# Shaping a helical minibinder against LpqN

A leucine set in a helix rich in acidic residues is the landmark of this site on LpqN, a lipoprotein from Actinomycetes. Every structure and binding outcome described here comes from computation, not from experiment.

Target sequence: MKLTVGTRSAAIAAAVALIATGCGGSDSGSSETSSSESETTTSTSETTETTSTSAAAPTTGRIAPRQEAPAGPAPTIADYIKANGIQESAVKRGDPGAPIIDLPIPEGWADAGPETPEWAFGAIIYTGPEAAEYTPSIVAIVSKLVGDVDPQAVLDAAPGEATNLPGWTPMSDGKVTTLGDYPAFQLGGTWVQDGDTKIAAQKTVVIPGSDGSWYVLQLNADGLEDQIDIVGPATLAIDEETVITPQ

Starting sequence of the 63-residue minibinder: RRLPPGMTNEEAAAELERLRRELLAGDAPPLSLEEAREMAHFVLNSGDHEVQRAFYELLKANR

That leucine is the target's L236. The binder's third helix lies across it and the surrounding stretch from I228 to E240, while the second helix meets target M171 to K175 and E225. Each round makes replacements in the parent, the best design so far.

## Round 1: Q52M

The binder with Q52M should bind the target more avidly than its parent. In the third helix, Q52 only grazes target L236, whereas methionine packs against it. A flexible, nonpolar side chain probably suits the leucine better than a polar amide does. Q52M is carried forward.

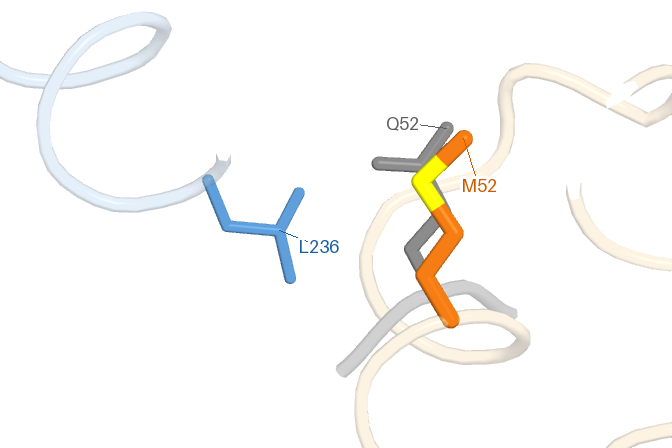
Q52M beside target L236, with the old side chain gray, the new one orange and target residues blue. Dashes in these pictures mark polar contacts in a single prediction; some don't hold up in repeat predictions, and the text doesn't count them.

## Round 2: H41M and N45F

With H41M and N45F, predicted target engagement is sharply reduced. In the parent's second helix, both residues hydrogen-bond to target D173, and N45 also reaches its backbone and rests against S172. Neither new side chain can donate such bonds, which may explain why no reliable pose emerges. The parent stands.

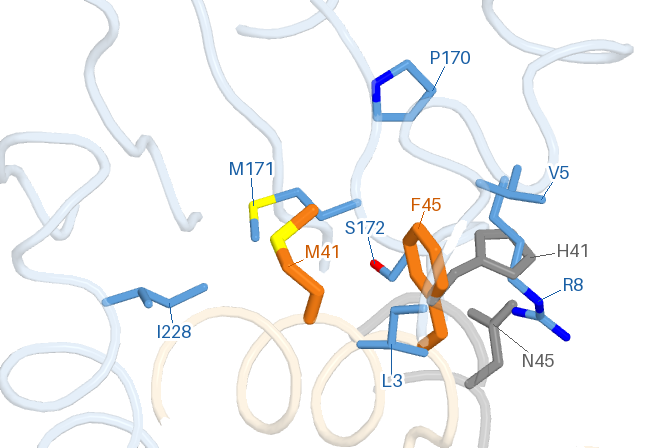
H41M and N45F near target P170, M171 and S172.

## Round 3: A40M and Y56S

The A40M and Y56S mutant is computed to lose much affinity. Binder A40 scarcely reaches target M171, while Y56 in the third helix covers G232, P233 and L236. The variant cannot be placed with confidence. Serine plausibly leaves that nonpolar patch bare, though methionine could also crowd M171. Neither is kept.

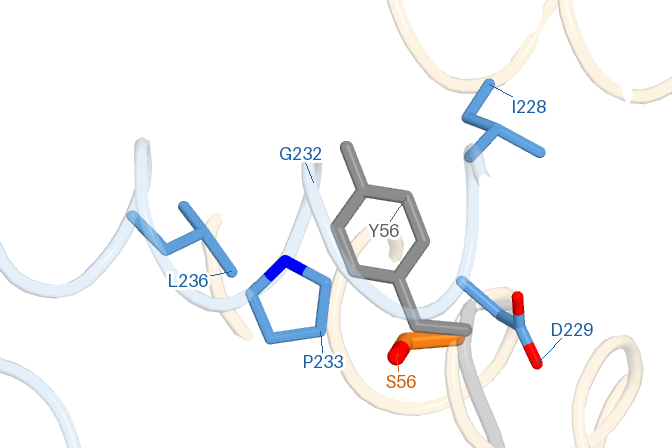
Y56S, overlaid on the earlier pose, with target G232, P233 and L236.

## Round 4: L33V and N45I

The binder with L33V and N45I should bind far less avidly than the parent. Its L33 merely brushes target E225, so suspicion falls on isoleucine, which cannot reproduce the hydrogen bonds from N45 to target D173. Without a dependable pose this remains an inference, and both are dropped.

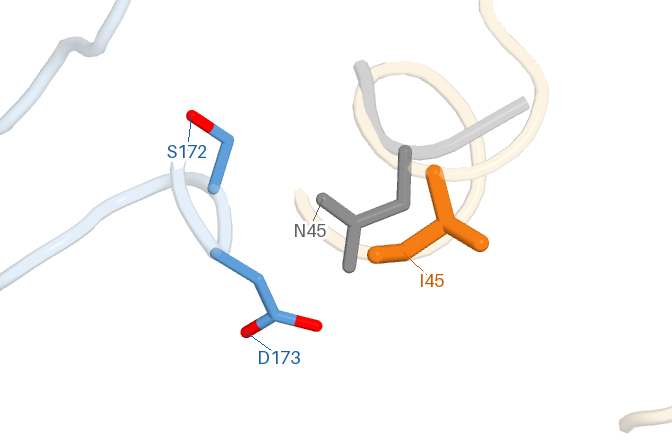
N45I, overlaid on the earlier pose, with target S172 and D173.

## Round 5: N45T and R63H

The predicted effect of N45T and R63H is a large loss of engagement. The parent's terminal R63 forms a salt bridge with target D229 and hydrogen-bonds to the D226 backbone. Histidine is shorter and mostly uncharged, and threonine, although polar, lacks the reach of asparagine toward target D173. Either could account for the uncertain pose. The parent remains.

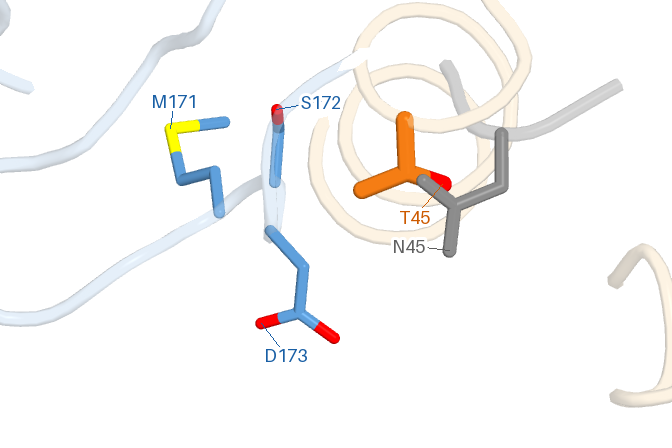
N45T beside target M171, S172 and D173.

## Round 6: H49W and K60L

H49W with K60L is classed as strongly affinity-reducing in the prediction. In the third helix, H49 packs against target L236 and hydrogen-bonds to E240, and K60 lies against D229. Tryptophan may be too bulky, and leucine removes a positive charge beside an aspartate. No credible pose results, and the pair is discarded.

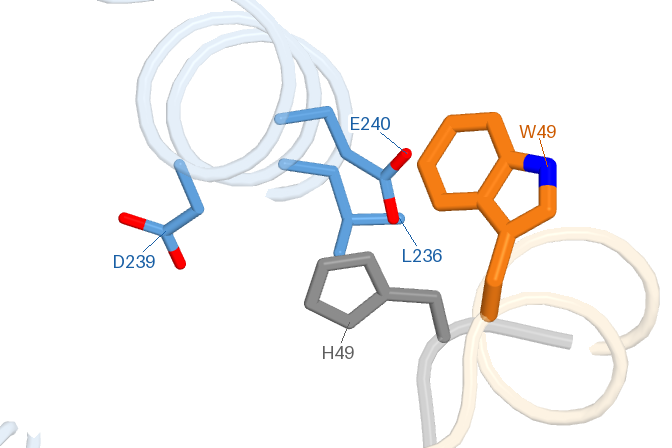
H49W beside target L236, D239 and E240.

## Round 7: H49R and Y56L

The binder with H49R and Y56L should bind much more weakly than the parent. Both the histidine that bonds to target E240 and the tyrosine that covers G232, P233 and L236 are gone, and placement becomes unreliable. Leucine is nonpolar but may be a poor substitute for a broad, flat ring. The parent is retained.

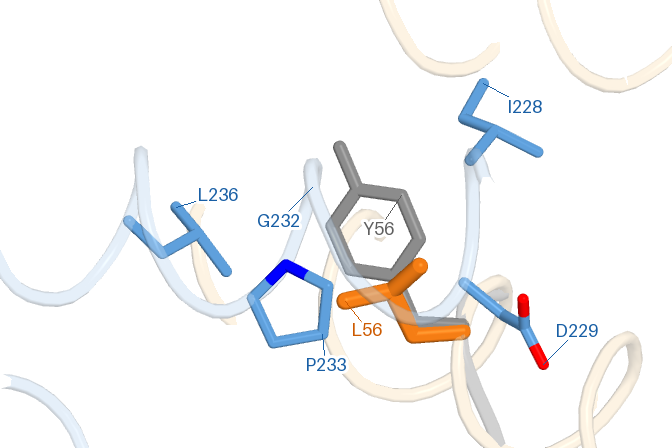
Y56L, overlaid on the earlier pose, with target G232, P233 and L236.

## Round 8: H41L and R53K

Under H41L and R53K, computed engagement falls steeply. Binder position 41 trades its hydrogen bond to target D173 for packing against M171, while K53 keeps the salt bridge to target E240. The lost bond may matter, as may the arginine's broader charged group, but the two cannot be separated. Neither advances.

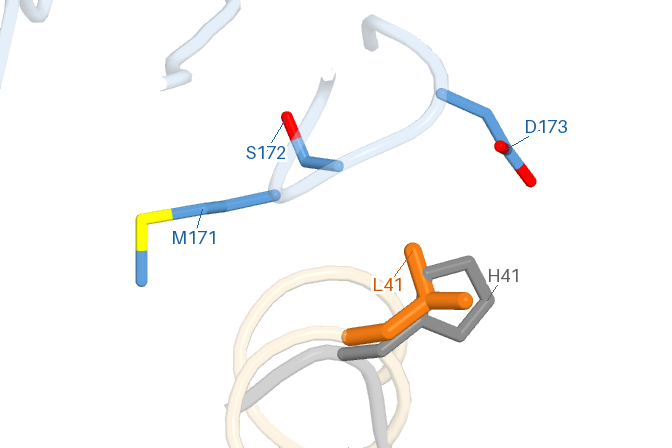
H41L beside target M171, S172 and D173.

## Round 9: H49R

Alone, H49R is predicted to reduce affinity. Arginine still packs against target L236 and E240 but loses the hydrogen bond to E240, suggesting that histidine's geometry matters more than added charge. The loss is smaller than in round 7, which implicates Y56L in the deeper fall there. H49 stays.

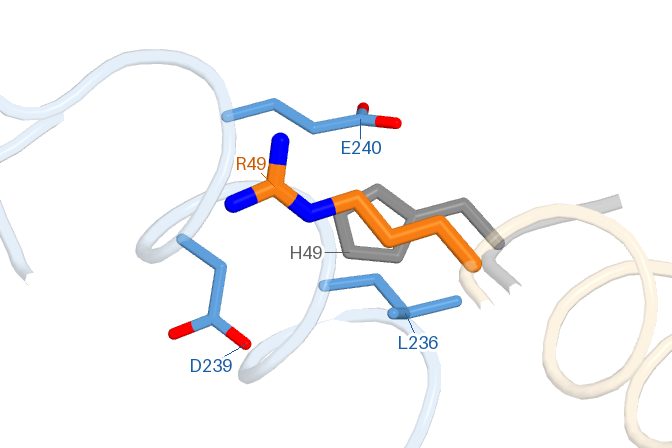
H49R beside target L236, D239 and E240.

## Round 10: L33M and F42V

The binder with L33M and F42V should bind more avidly than the parent. Both lie in the second helix, where M33 only skims target E225, as leucine did, and position 42 makes no lasting target contact before or after. Elsewhere, binder Y56 gains packing against target I228. A subtle resettling of the helices is conceivable, but the local contacts do not explain the gain, and neither replacement can take sole credit. Both join Q52M in the new parent.

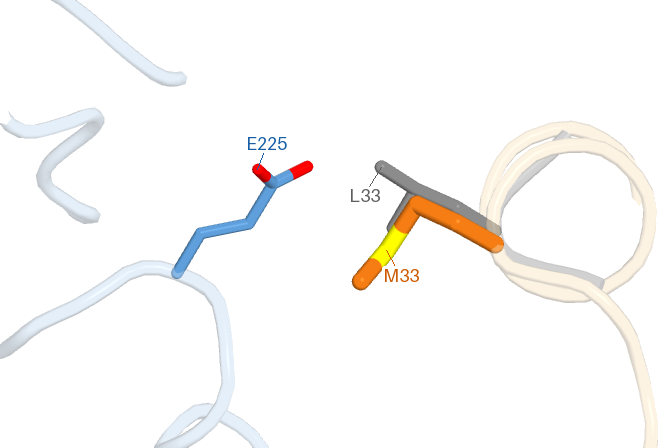
L33M beside target E225.

## Round 11: L44K and K60E

Modelled engagement is reduced by L44K and K60E. The binder adopts a different pose, in which position 44 leaves target M171 for a salt bridge with D229, while position 60 leaves D229 for S172, K175 and Q186. Each new charge finds an opposite one, yet this apparently fails to compensate for the original fit. The parent is unchanged.

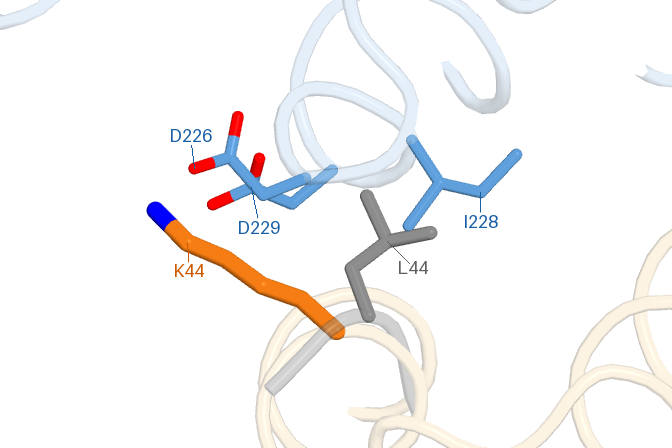
L44K with target D226, I228 and D229, the old binder overlaid on the new pose.

## Round 12: L44Q

The L44Q mutant is computed to have far lower affinity. In the parent's second helix, L44 packs against target M171; with glutamine, no trustworthy pose is found. This isolated change suggests that nonpolar contact with the methionine helps to seat the binder, consistent with the rearrangement in round 11. L44 is kept.

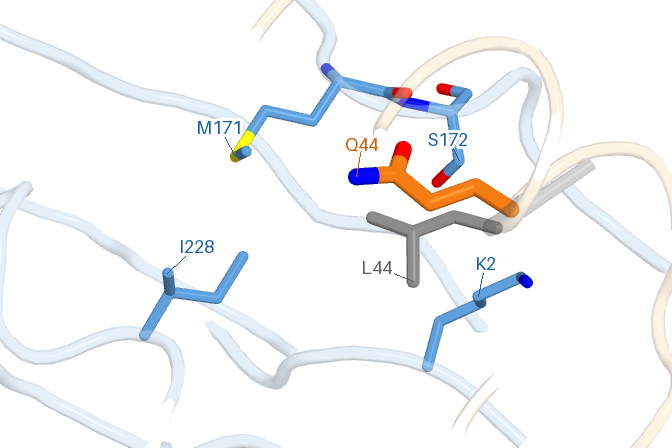
L44Q, overlaid on the earlier pose, with target M171, S172 and I228.

## Round 13: L44F and R63A

The binder with L44F and R63A should bind less avidly than the parent. Phenylalanine preserves contact with target M171 and reaches I228, but binder Y56 loses its own contact with I228. Alanine gives up the bonds to target D229 and the D226 backbone. Either competition between the rings or the missing arginine could be responsible. Both are set aside.

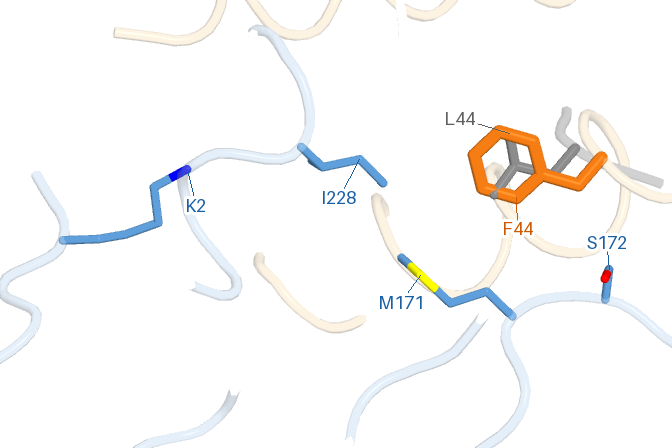
L44F beside target M171, S172 and I228.

## Round 14: R37L and Y56R

Predicted engagement drops greatly with R37L and Y56R. Leucine cannot form the salt bridge that binder R37 makes with target E225, and arginine brings a charge to the largely nonpolar patch under Y56. The pose is unresolved, so their shares are unknown. The parent holds.

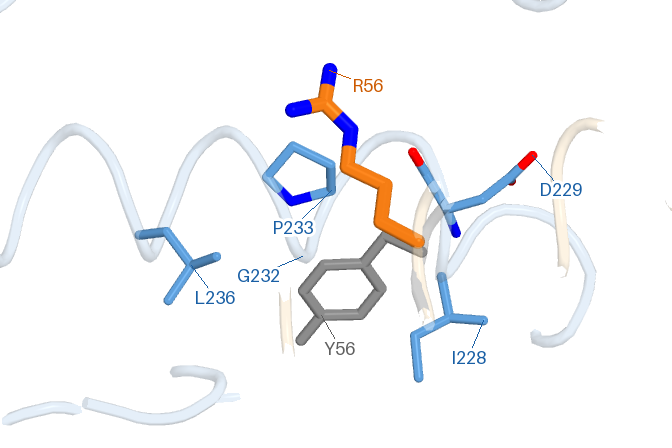
Y56R, overlaid on the earlier pose, with target I228, G232, P233 and L236.

## Round 15: G47S and R53K

G47S with R53K is predicted to be strongly affinity-reducing. In the binder's loop, serine gains a hydrogen bond to target K175, which glycine hardly touched. K53 still meets target L236 and E240, but the pose shifts. These contacts do not explain the loss; the loop may need glycine's flexibility, or lysine, shared with round 8, may be at fault. Neither is adopted.

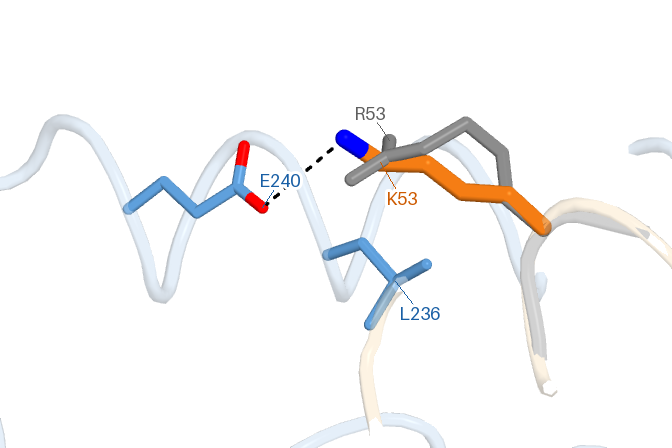
R53K with target L236 and E240, the old binder overlaid on the new pose.

## The final design and what the site favors

The best design is that of round 10, carrying L33M, F42V and Q52M. It is predicted to bind far better than the starting design, with a confidently modelled interface.

Final sequence: RRLPPGMTNEEAAAELERLRRELLAGDAPPLSMEEAREMAHVVLNSGDHEVMRAFYELLKANR

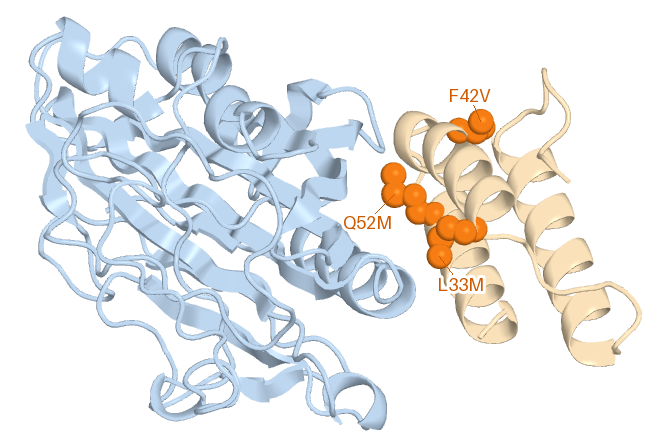
The final complex, with the target pale blue, the binder pale orange and side chains that differ from the start as orange spheres.

The predictions favor nonpolar cover for the target's nonpolar patches: binder M52 against L236, the ring of Y56 over I228, G232, P233 and L236, and L44 against M171. Around these, they favor well-placed hydrogen bonds, from binder H49 to target E240 and from N45 to the D173 backbone. The best design also pairs binder R37, R53 and R63 with target E225, E240 and D229, and rests L59 and K60 against D229. Support for N45 and the arginines is less direct, since they change only alongside other residues.

The computed results argue against a polar residue at binder position 44, arginine at 49 and giving up the ring at 56. They also advise caution in replacing H41, N45 or R53, even where the substitute keeps a salt bridge or adds a contact.